Substitutions in a minibinder against a bacterial virulence factor domain-containing protein

The starting design is a 64-residue minibinder that lays two helices against its target, a bacterial virulence factor domain-containing protein. All structures and outcomes here are computed, not measured, and real binding may differ.

Target sequence: MAELTVIRWRDIPAQVTAKEGRTTARRLLPDRFQEAIDEAALRAGLFGTDDYLAEWQRDTKPCGDDLEAAVEEEATRIDTAYPVDVLETLARAGGLREGTPA

Starting design: HPRLRELERMFIASAAIIMDYVVRRERESEYISKEEERFVEELIKLHFKIARELIGLRRALAAQ

Folding the sequences together gives this model.
């Protein structure tokens, strides 16, 4: 049915989408997320085209039928869970959470 | 700061184009031409050049 996807680079989220059939809703996260991703990629040396693109991941789960509400709720949850100091720590670690296998 | 705003706009625009490509690349039925692939390859290089300038300018301004 309806599914919600978080698109992330390594462990740093970038975008939330929700889809049901051909209907979609999207929410880009605040700019600090993309800034953290780019710093992480630069620090990890993963800024060559293939290396950078290879690290994009997606996490998908079921969601309710109101796609706009689903993306807004998830984007708000992520915004709250990733204050600037958490993103700075992730960026310095190359985008990897503590204990994440390489 | 006019230069900061210019870099921020370029950073956001390039990131959005690259993200759209990432999403579309995952769709097995989507056709992506070799011309578009070369464009995105060059755009990623530009994106990281912008990112380096942006980070450097922000750090310089914060140190004032």

The binder's first helix runs from target D31 and Q34 to a strand bearing target W56. Its second covers target L42, F47, Y52 and L53, beside the acidic target residues E35 and D38. Each mutant is built from and compared with the reference, the best design so far. Residues belong to the binder unless marked as the target's.

How would predicted binding shift with I12L, E26G and I55F? I12 rests on target D31, while E26 grazes target R58 and I55 grazes target L42.

Prediction: It would probably strengthen greatly, and this mutant becomes the reference. F55 spreads across target E35, D38, E39 and L42, while L12 and G26 add no contacts. The ring's broader coverage plausibly explains the gain, though it is not tested alone.

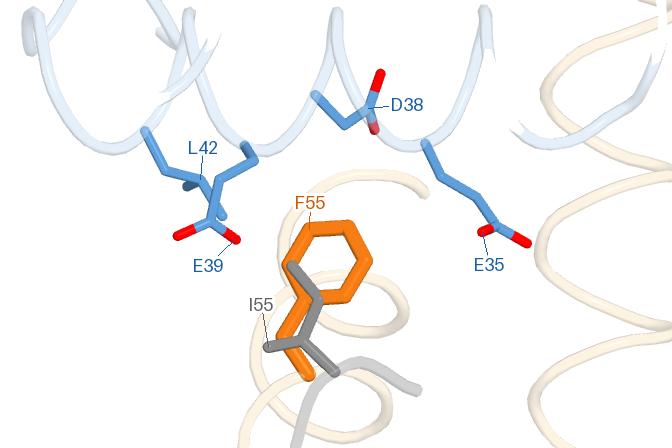
I55F near target E35, D38, E39 and L42, with the old side chain gray, the new one orange and target residues blue. These views use one predicted model apiece and draw its polar contacts as dashes; only those that persist from model to model count as bonds in the text.

Can Y21F, F48M and R59F be regarded as beneficial? Y21 touches target L53, F48 nestles among target D38, A41, L42, F47 and Y52, and R59 has no stable partner.

Prediction: No, they are expected to be very detrimental. The binder cannot be placed reliably, so contacts cannot show whether the lost hydroxyl, ring or charge matters most.

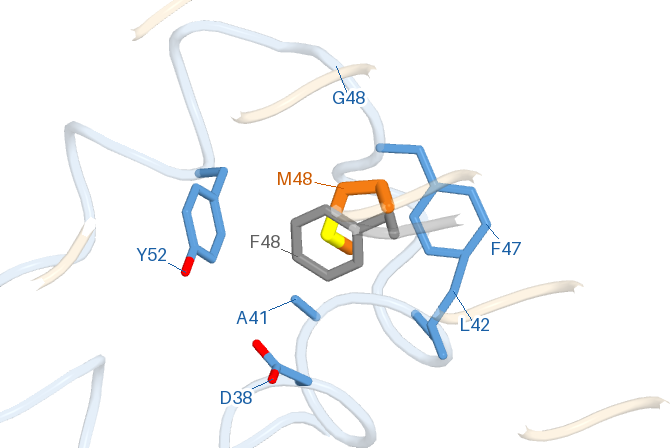
F48M among target A41, L42, F47 and Y52.

If we make I18W, Y21Q and F55L, do we lose predicted affinity? I18 brushes target Y52, Y21 meets target L53, and F55 covers the target helix around E39.

Prediction: Yes, computed affinity falls steeply, and no dependable binding arrangement emerges. Removing two contacting rings may cost packing, and tryptophan may crowd position 18.

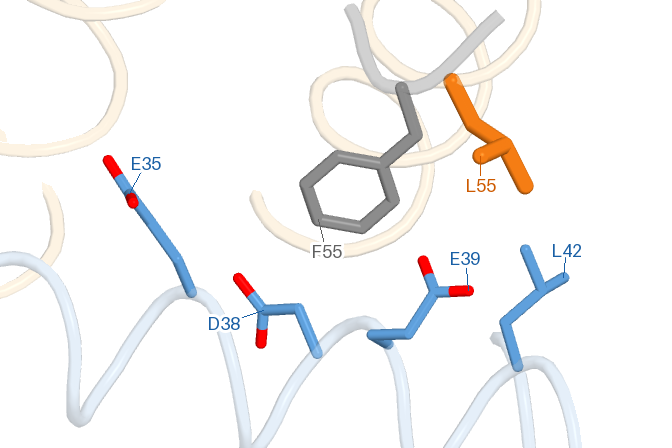
F55L beside target E35, D38, E39 and L42.

Can I order I18T, D20N and A51G and expect to keep binding? I18 lies near target Y52, D20 pairs with target R26, and A51 touches target D38 in the starting design.

Prediction: No, modelled binding drops sharply, leaving the pose uncertain. Threonine and glycine both favor helices less than the residues they replace, so the fold may suffer.

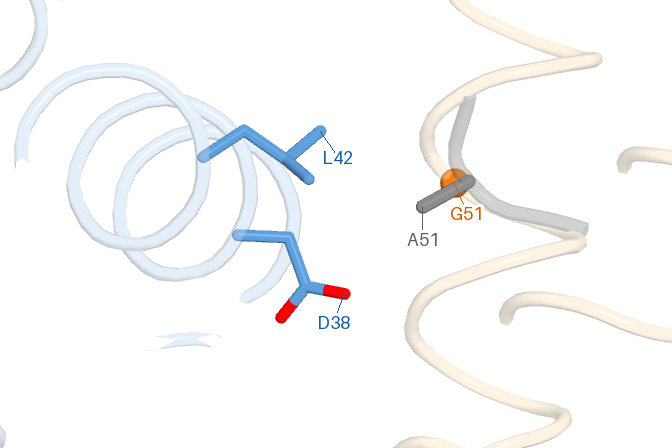
A51G laid onto the reference pose, near target D38 and L42.

What would L12R, D20P and E41M do to predicted binding? L12 touches target D31, D20 forms a salt bridge with target R26, and E41 has a backbone hydrogen bond with target T49.

Prediction: It would likely weaken. R12 still meets target D31 and M41 lies against target T49 and L53, but the bridge and hydrogen bond disappear. Proline may also distort the first helix.

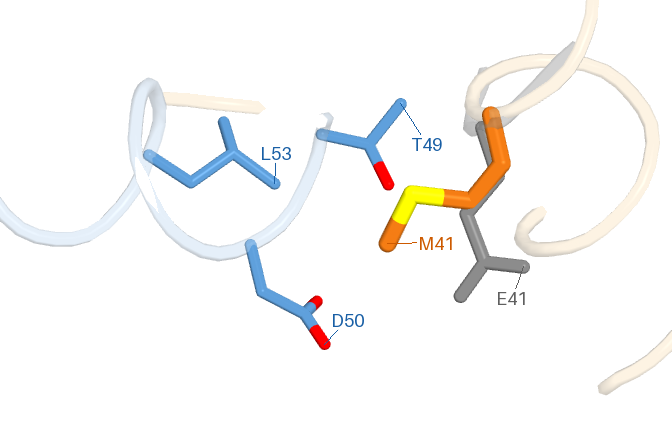
E41M beside target T49, D50 and L53.

Do I18D, E41H and K45W count as beneficial? E41 sits against target T49, which K45 only skims, and I18 skims target Y52.

Prediction: No, they look highly detrimental, with no trustworthy placement of the binder. A charge at the hydrophobic position 18 is one possible cause.

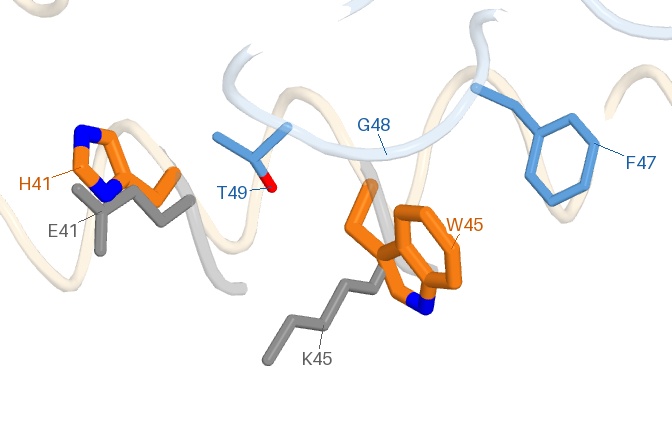
E41H and K45W laid onto the reference pose, near target F47, G48 and T49.

Do F11L, K45T and F48M cost predicted affinity? F11 lies over target Q34, E35 and D38, K45 brushes target T49, and F48 fills the patch around target F47.

Prediction: No, computed affinity is about the same, and the reference stays. L11 only grazes target D38, T45 still brushes target T49, and M48 retains target A41 and L42. The contacts do not explain why reduced packing is tolerated.

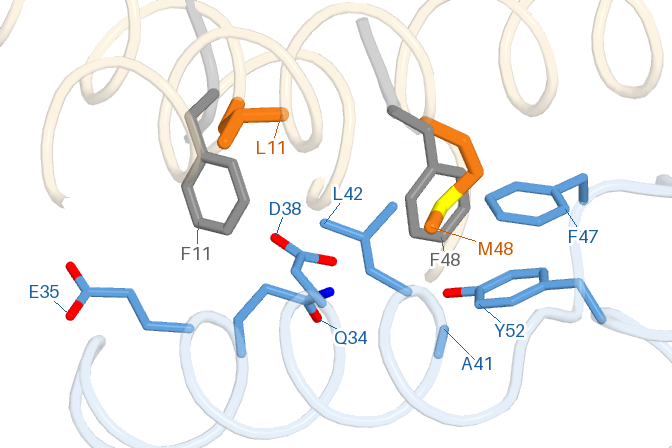
F48M and F11L near target Q34, D38, A41 and L42.

Could I order D20G, R25H and R59K without a predicted loss of binding? D20 pairs with target R26, R25 hydrogen-bonds to the backbone of target L53, and R59 lacks a regular partner.

Prediction: No, binding is expected to drop. None of the new residues holds a lasting target contact, suggesting that the lost polar links are useful.

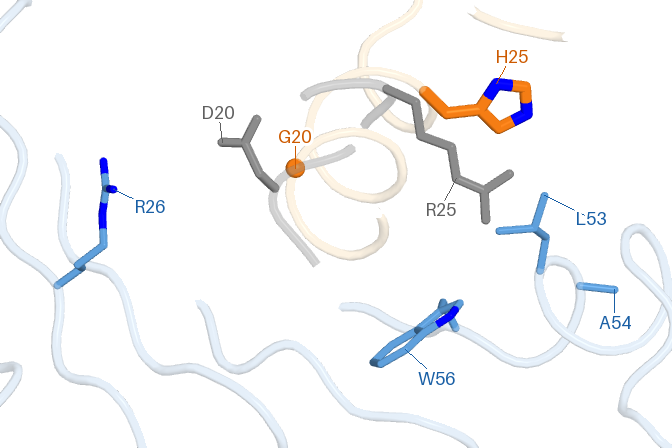
R25H and D20G near target R26, L53 and W56.

How would modelled binding respond to I18F, V23A and R59M? I18 lightly contacts target Y52, V23 skims target I7, Q15 and R58, and R59 is unpaired.

Prediction: It would likely weaken greatly, and the binder's position is unresolved. Larger, polar and charged replacements for I18 all accompany large losses, so isoleucine may fit especially well, although it never changes alone.

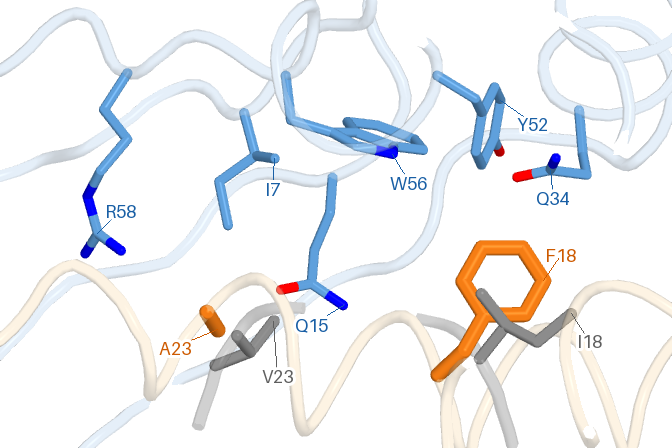
V23A and I18F near target I7, Q15, Y52 and R58.

Are M19L, V22I and V23A beneficial in the model? M19 touches target Q15 and W56, V22 also meets target W56, and V23 grazes target I7, Q15 and R58.

Prediction: No, they are roughly inconsequential and are not kept. L19 contacts target A14 and W56, I22 stays on target W56, and A23 makes a backbone hydrogen bond with target R58. These conservative swaps seem to preserve the hydrophobic cover.

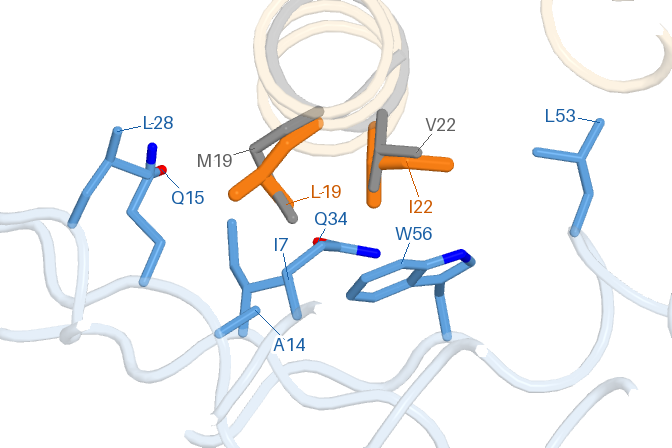
M19L and V22I near target A14, Q15 and W56.

If we make A15V, H47Y and F48R, does computed affinity suffer? A15 sits against target Q34, H47 hydrogen-bonds to target D38, and F48 lies among target L42, F47 and Y52.

Prediction: Yes, predicted affinity falls a long way, with no convincing complex. Arginine probably suits that largely nonpolar patch poorly, and the other substitutions add bulk where room may be limited.

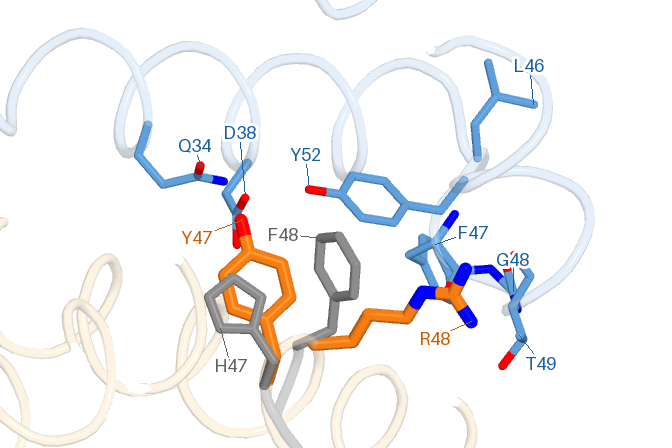
F48R and H47Y laid onto the reference pose, near target D38, F47 and Y52.

Can I expect binding to hold if I order E41L, F48Y and F55I? E41 contacts target T49, and both phenylalanines touch target D38 and L42.

Prediction: No, modelled binding drops heavily and the docking is unreliable. Position 55 returns to a side chain that scarcely reaches the target in the starting design, and Y48 may bury an unpaired hydroxyl.

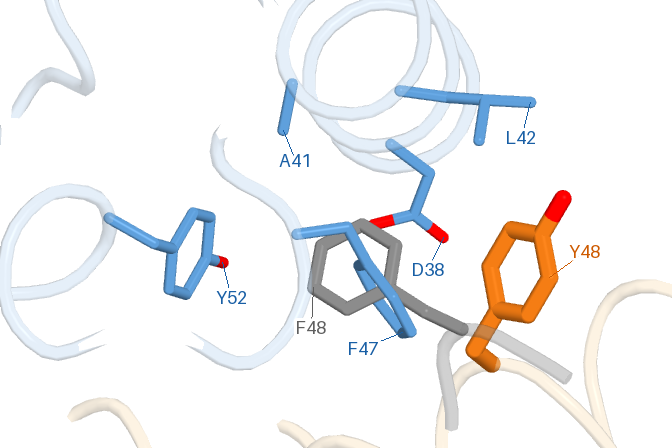
F48Y among target D38, L42, F47 and Y52.

How would predicted binding shift if the binder took on L12K, V23Q and I44Y? L12 meets target D31, V23 brushes the target's strands, and I44 tucks against target T49, Y52 and L53.

Prediction: It would likely weaken severely. Tyrosine may be too large for the space around I44, but without a settled pose that remains a guess.

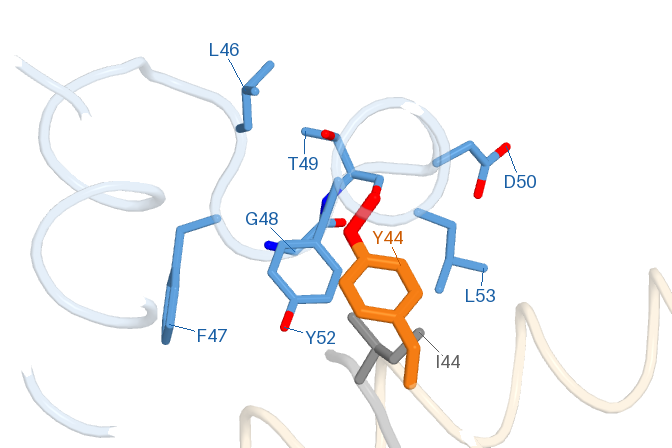
I44Y beside target T49, Y52 and L53.

Can E41Q, F55K and R58K be considered helpful? E41 touches target T49, F55 spans target E35, D38, E39 and L42, and R58 forms a salt bridge with target E35.

Prediction: No, they are computed to be strongly detrimental. Q41 hydrogen-bonds to target T49 and K55 pairs with target E39, but the ring's packing and the bridge to target E35 vanish. The new charge pair apparently cannot replace them.

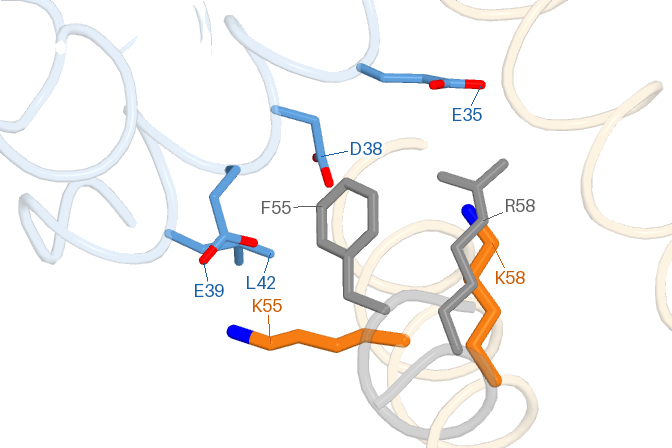
F55K and R58K near target E35, E39 and L42.

With L12R, M19L and E41K, do we lose modelled affinity? L12 rests on target D31, M19 on target Q15 and W56, and E41 on target T49.

Prediction: No, a large gain is expected, and this becomes the reference. R12 forms a salt bridge with target D31, and L19 adds target A14. K41 lies along target T49 and L53 and pairs with target D50, while the unchanged R59 pairs with target E39. Since L12R and M19L each appear in earlier mutants that bring no gain, the charge reversal at 41 is the likeliest contributor, though it is not isolated.

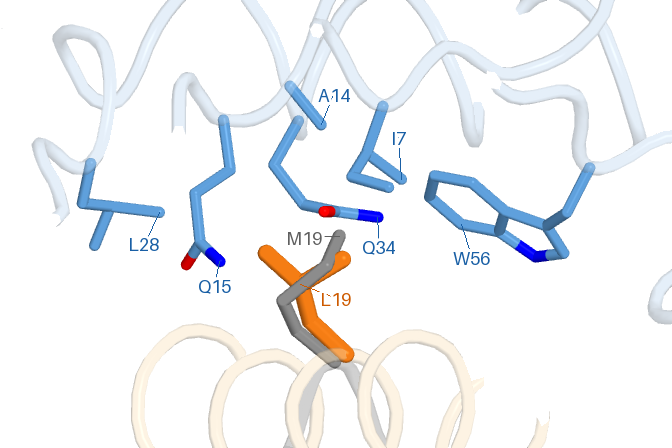
M19L beside target A14, Q15 and W56.

Can I order L19F, Y21G and F48Y without worrying about predicted binding? L19 touches target A14, Q15 and W56, Y21 meets target L53, and F48 sits by target F47.

Prediction: No, computed binding drops sharply, with no clear placement. Glycine removes a packing side chain and F19 may be crowded. Both mutants carrying F48Y fare badly, which casts suspicion on its hydroxyl.

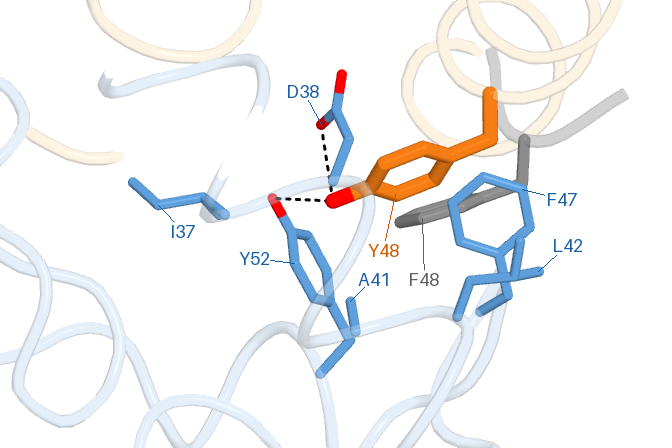
F48Y near target I37, A41, F47 and Y52.

Where would L19I, R52I and R58T take modelled binding? L19 contacts target A14, Q15 and W56, R52 leans on target L42 and F47, and R58 pairs with target E35.

Prediction: It would probably weaken greatly. I19 loses target A14, I52 loses target F47, and T58 has no stable partner. These beta-branched replacements may lack the shape or reach of the originals.

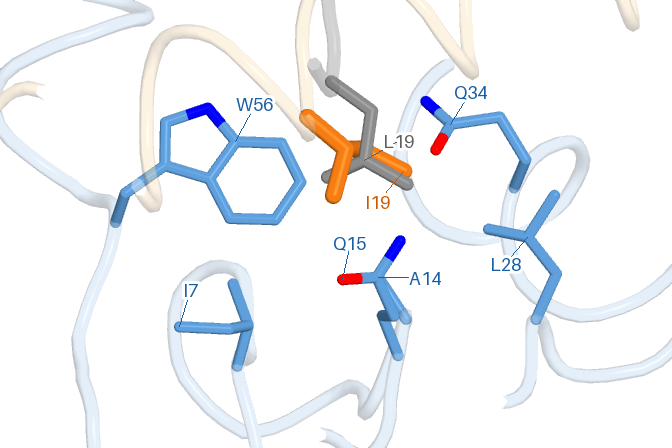
L19I beside target A14, Q15 and W56.

Should F11Y, R12I and R27D be regarded as beneficial? F11 covers target Q34, E35 and D38, R12 pairs with target D31, and the loop residue R27 has no consistent contact.

Prediction: Yes, they are predicted to be beneficial, and this becomes the reference. Y11 keeps the packing and adds hydrogen bonds to target D38 and the backbone of target Q34 and E35. D27 forms a salt bridge with target K19. Together these seem to outweigh the bridge lost by I12, which only grazes target D31.

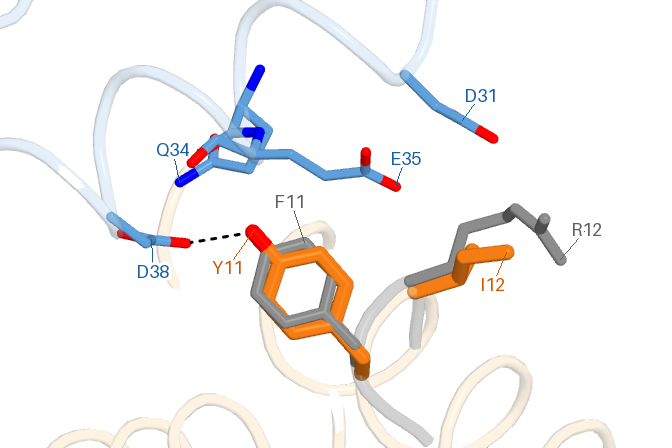
F11Y and R12I near target D31, Q34, E35 and D38.

If we make Y21M, G26M and R58N, is predicted affinity lost? Y21 rests on target L53, G26 skims target R58, and the binder's own R58 pairs with target E35.

Prediction: Yes, computed affinity falls. M26 gains contact with target W56, Q57 and R58, but M21 hardly reaches target L53, N58 is unpaired, and R25 loses its hydrogen bond to target L53. The losses apparently exceed the gain.

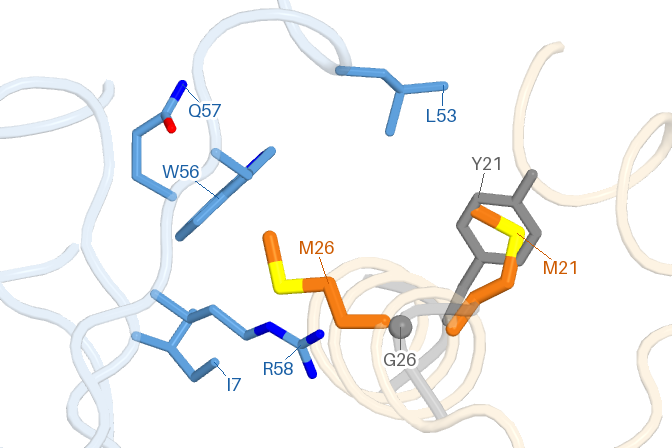
G26M and Y21M near target L53, W56, Q57 and R58.

The best design overall carries F11Y, M19L, E26G, R27D, E41K and I55F, with position 12 back at isoleucine. Its interface is confidently modelled, and it is predicted to bind far better than the start.

Final design: HPRLRELERMYIASAAIILDYVVRRGDESEYISKEEERFVKELIKLHFKIARELFGLRRALAAQ

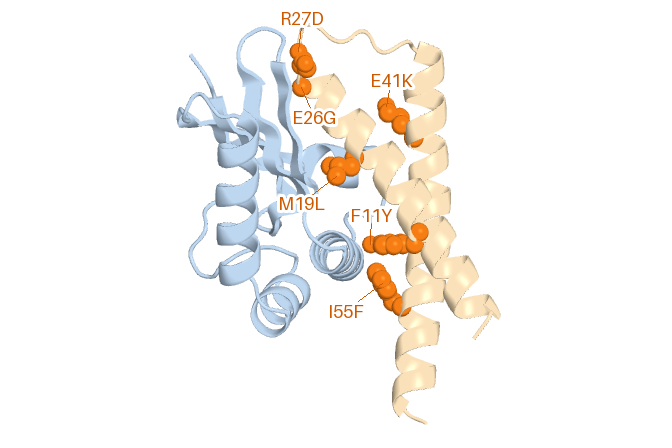
The final complex, with the target pale blue, the binder pale orange and side chains that differ from the start as orange spheres.

The predictions favor aromatic rings along the target helix from Q34 to L42: a hydrogen-bonding tyrosine at binder position 11 and phenylalanines at 48 and 55. They also favor medium-sized nonpolar residues at 19 and 22 over target W56, with Y21 and I44 against target L53 and R25 bonding to its backbone. Complementary charges surround this core, with D27 facing target K19, K41 facing target D50, R58 facing target E35 and R59 facing target E39.

The predictions disfavor replacing I18, Y21, F55 or R58, placing tyrosine or arginine at 48, enlarging I44, and putting proline or glycine at 20. Position 12 appears more forgiving, and methionine at 48 is tolerated in one combination. Because every mutant changes several residues, these preferences remain inferences.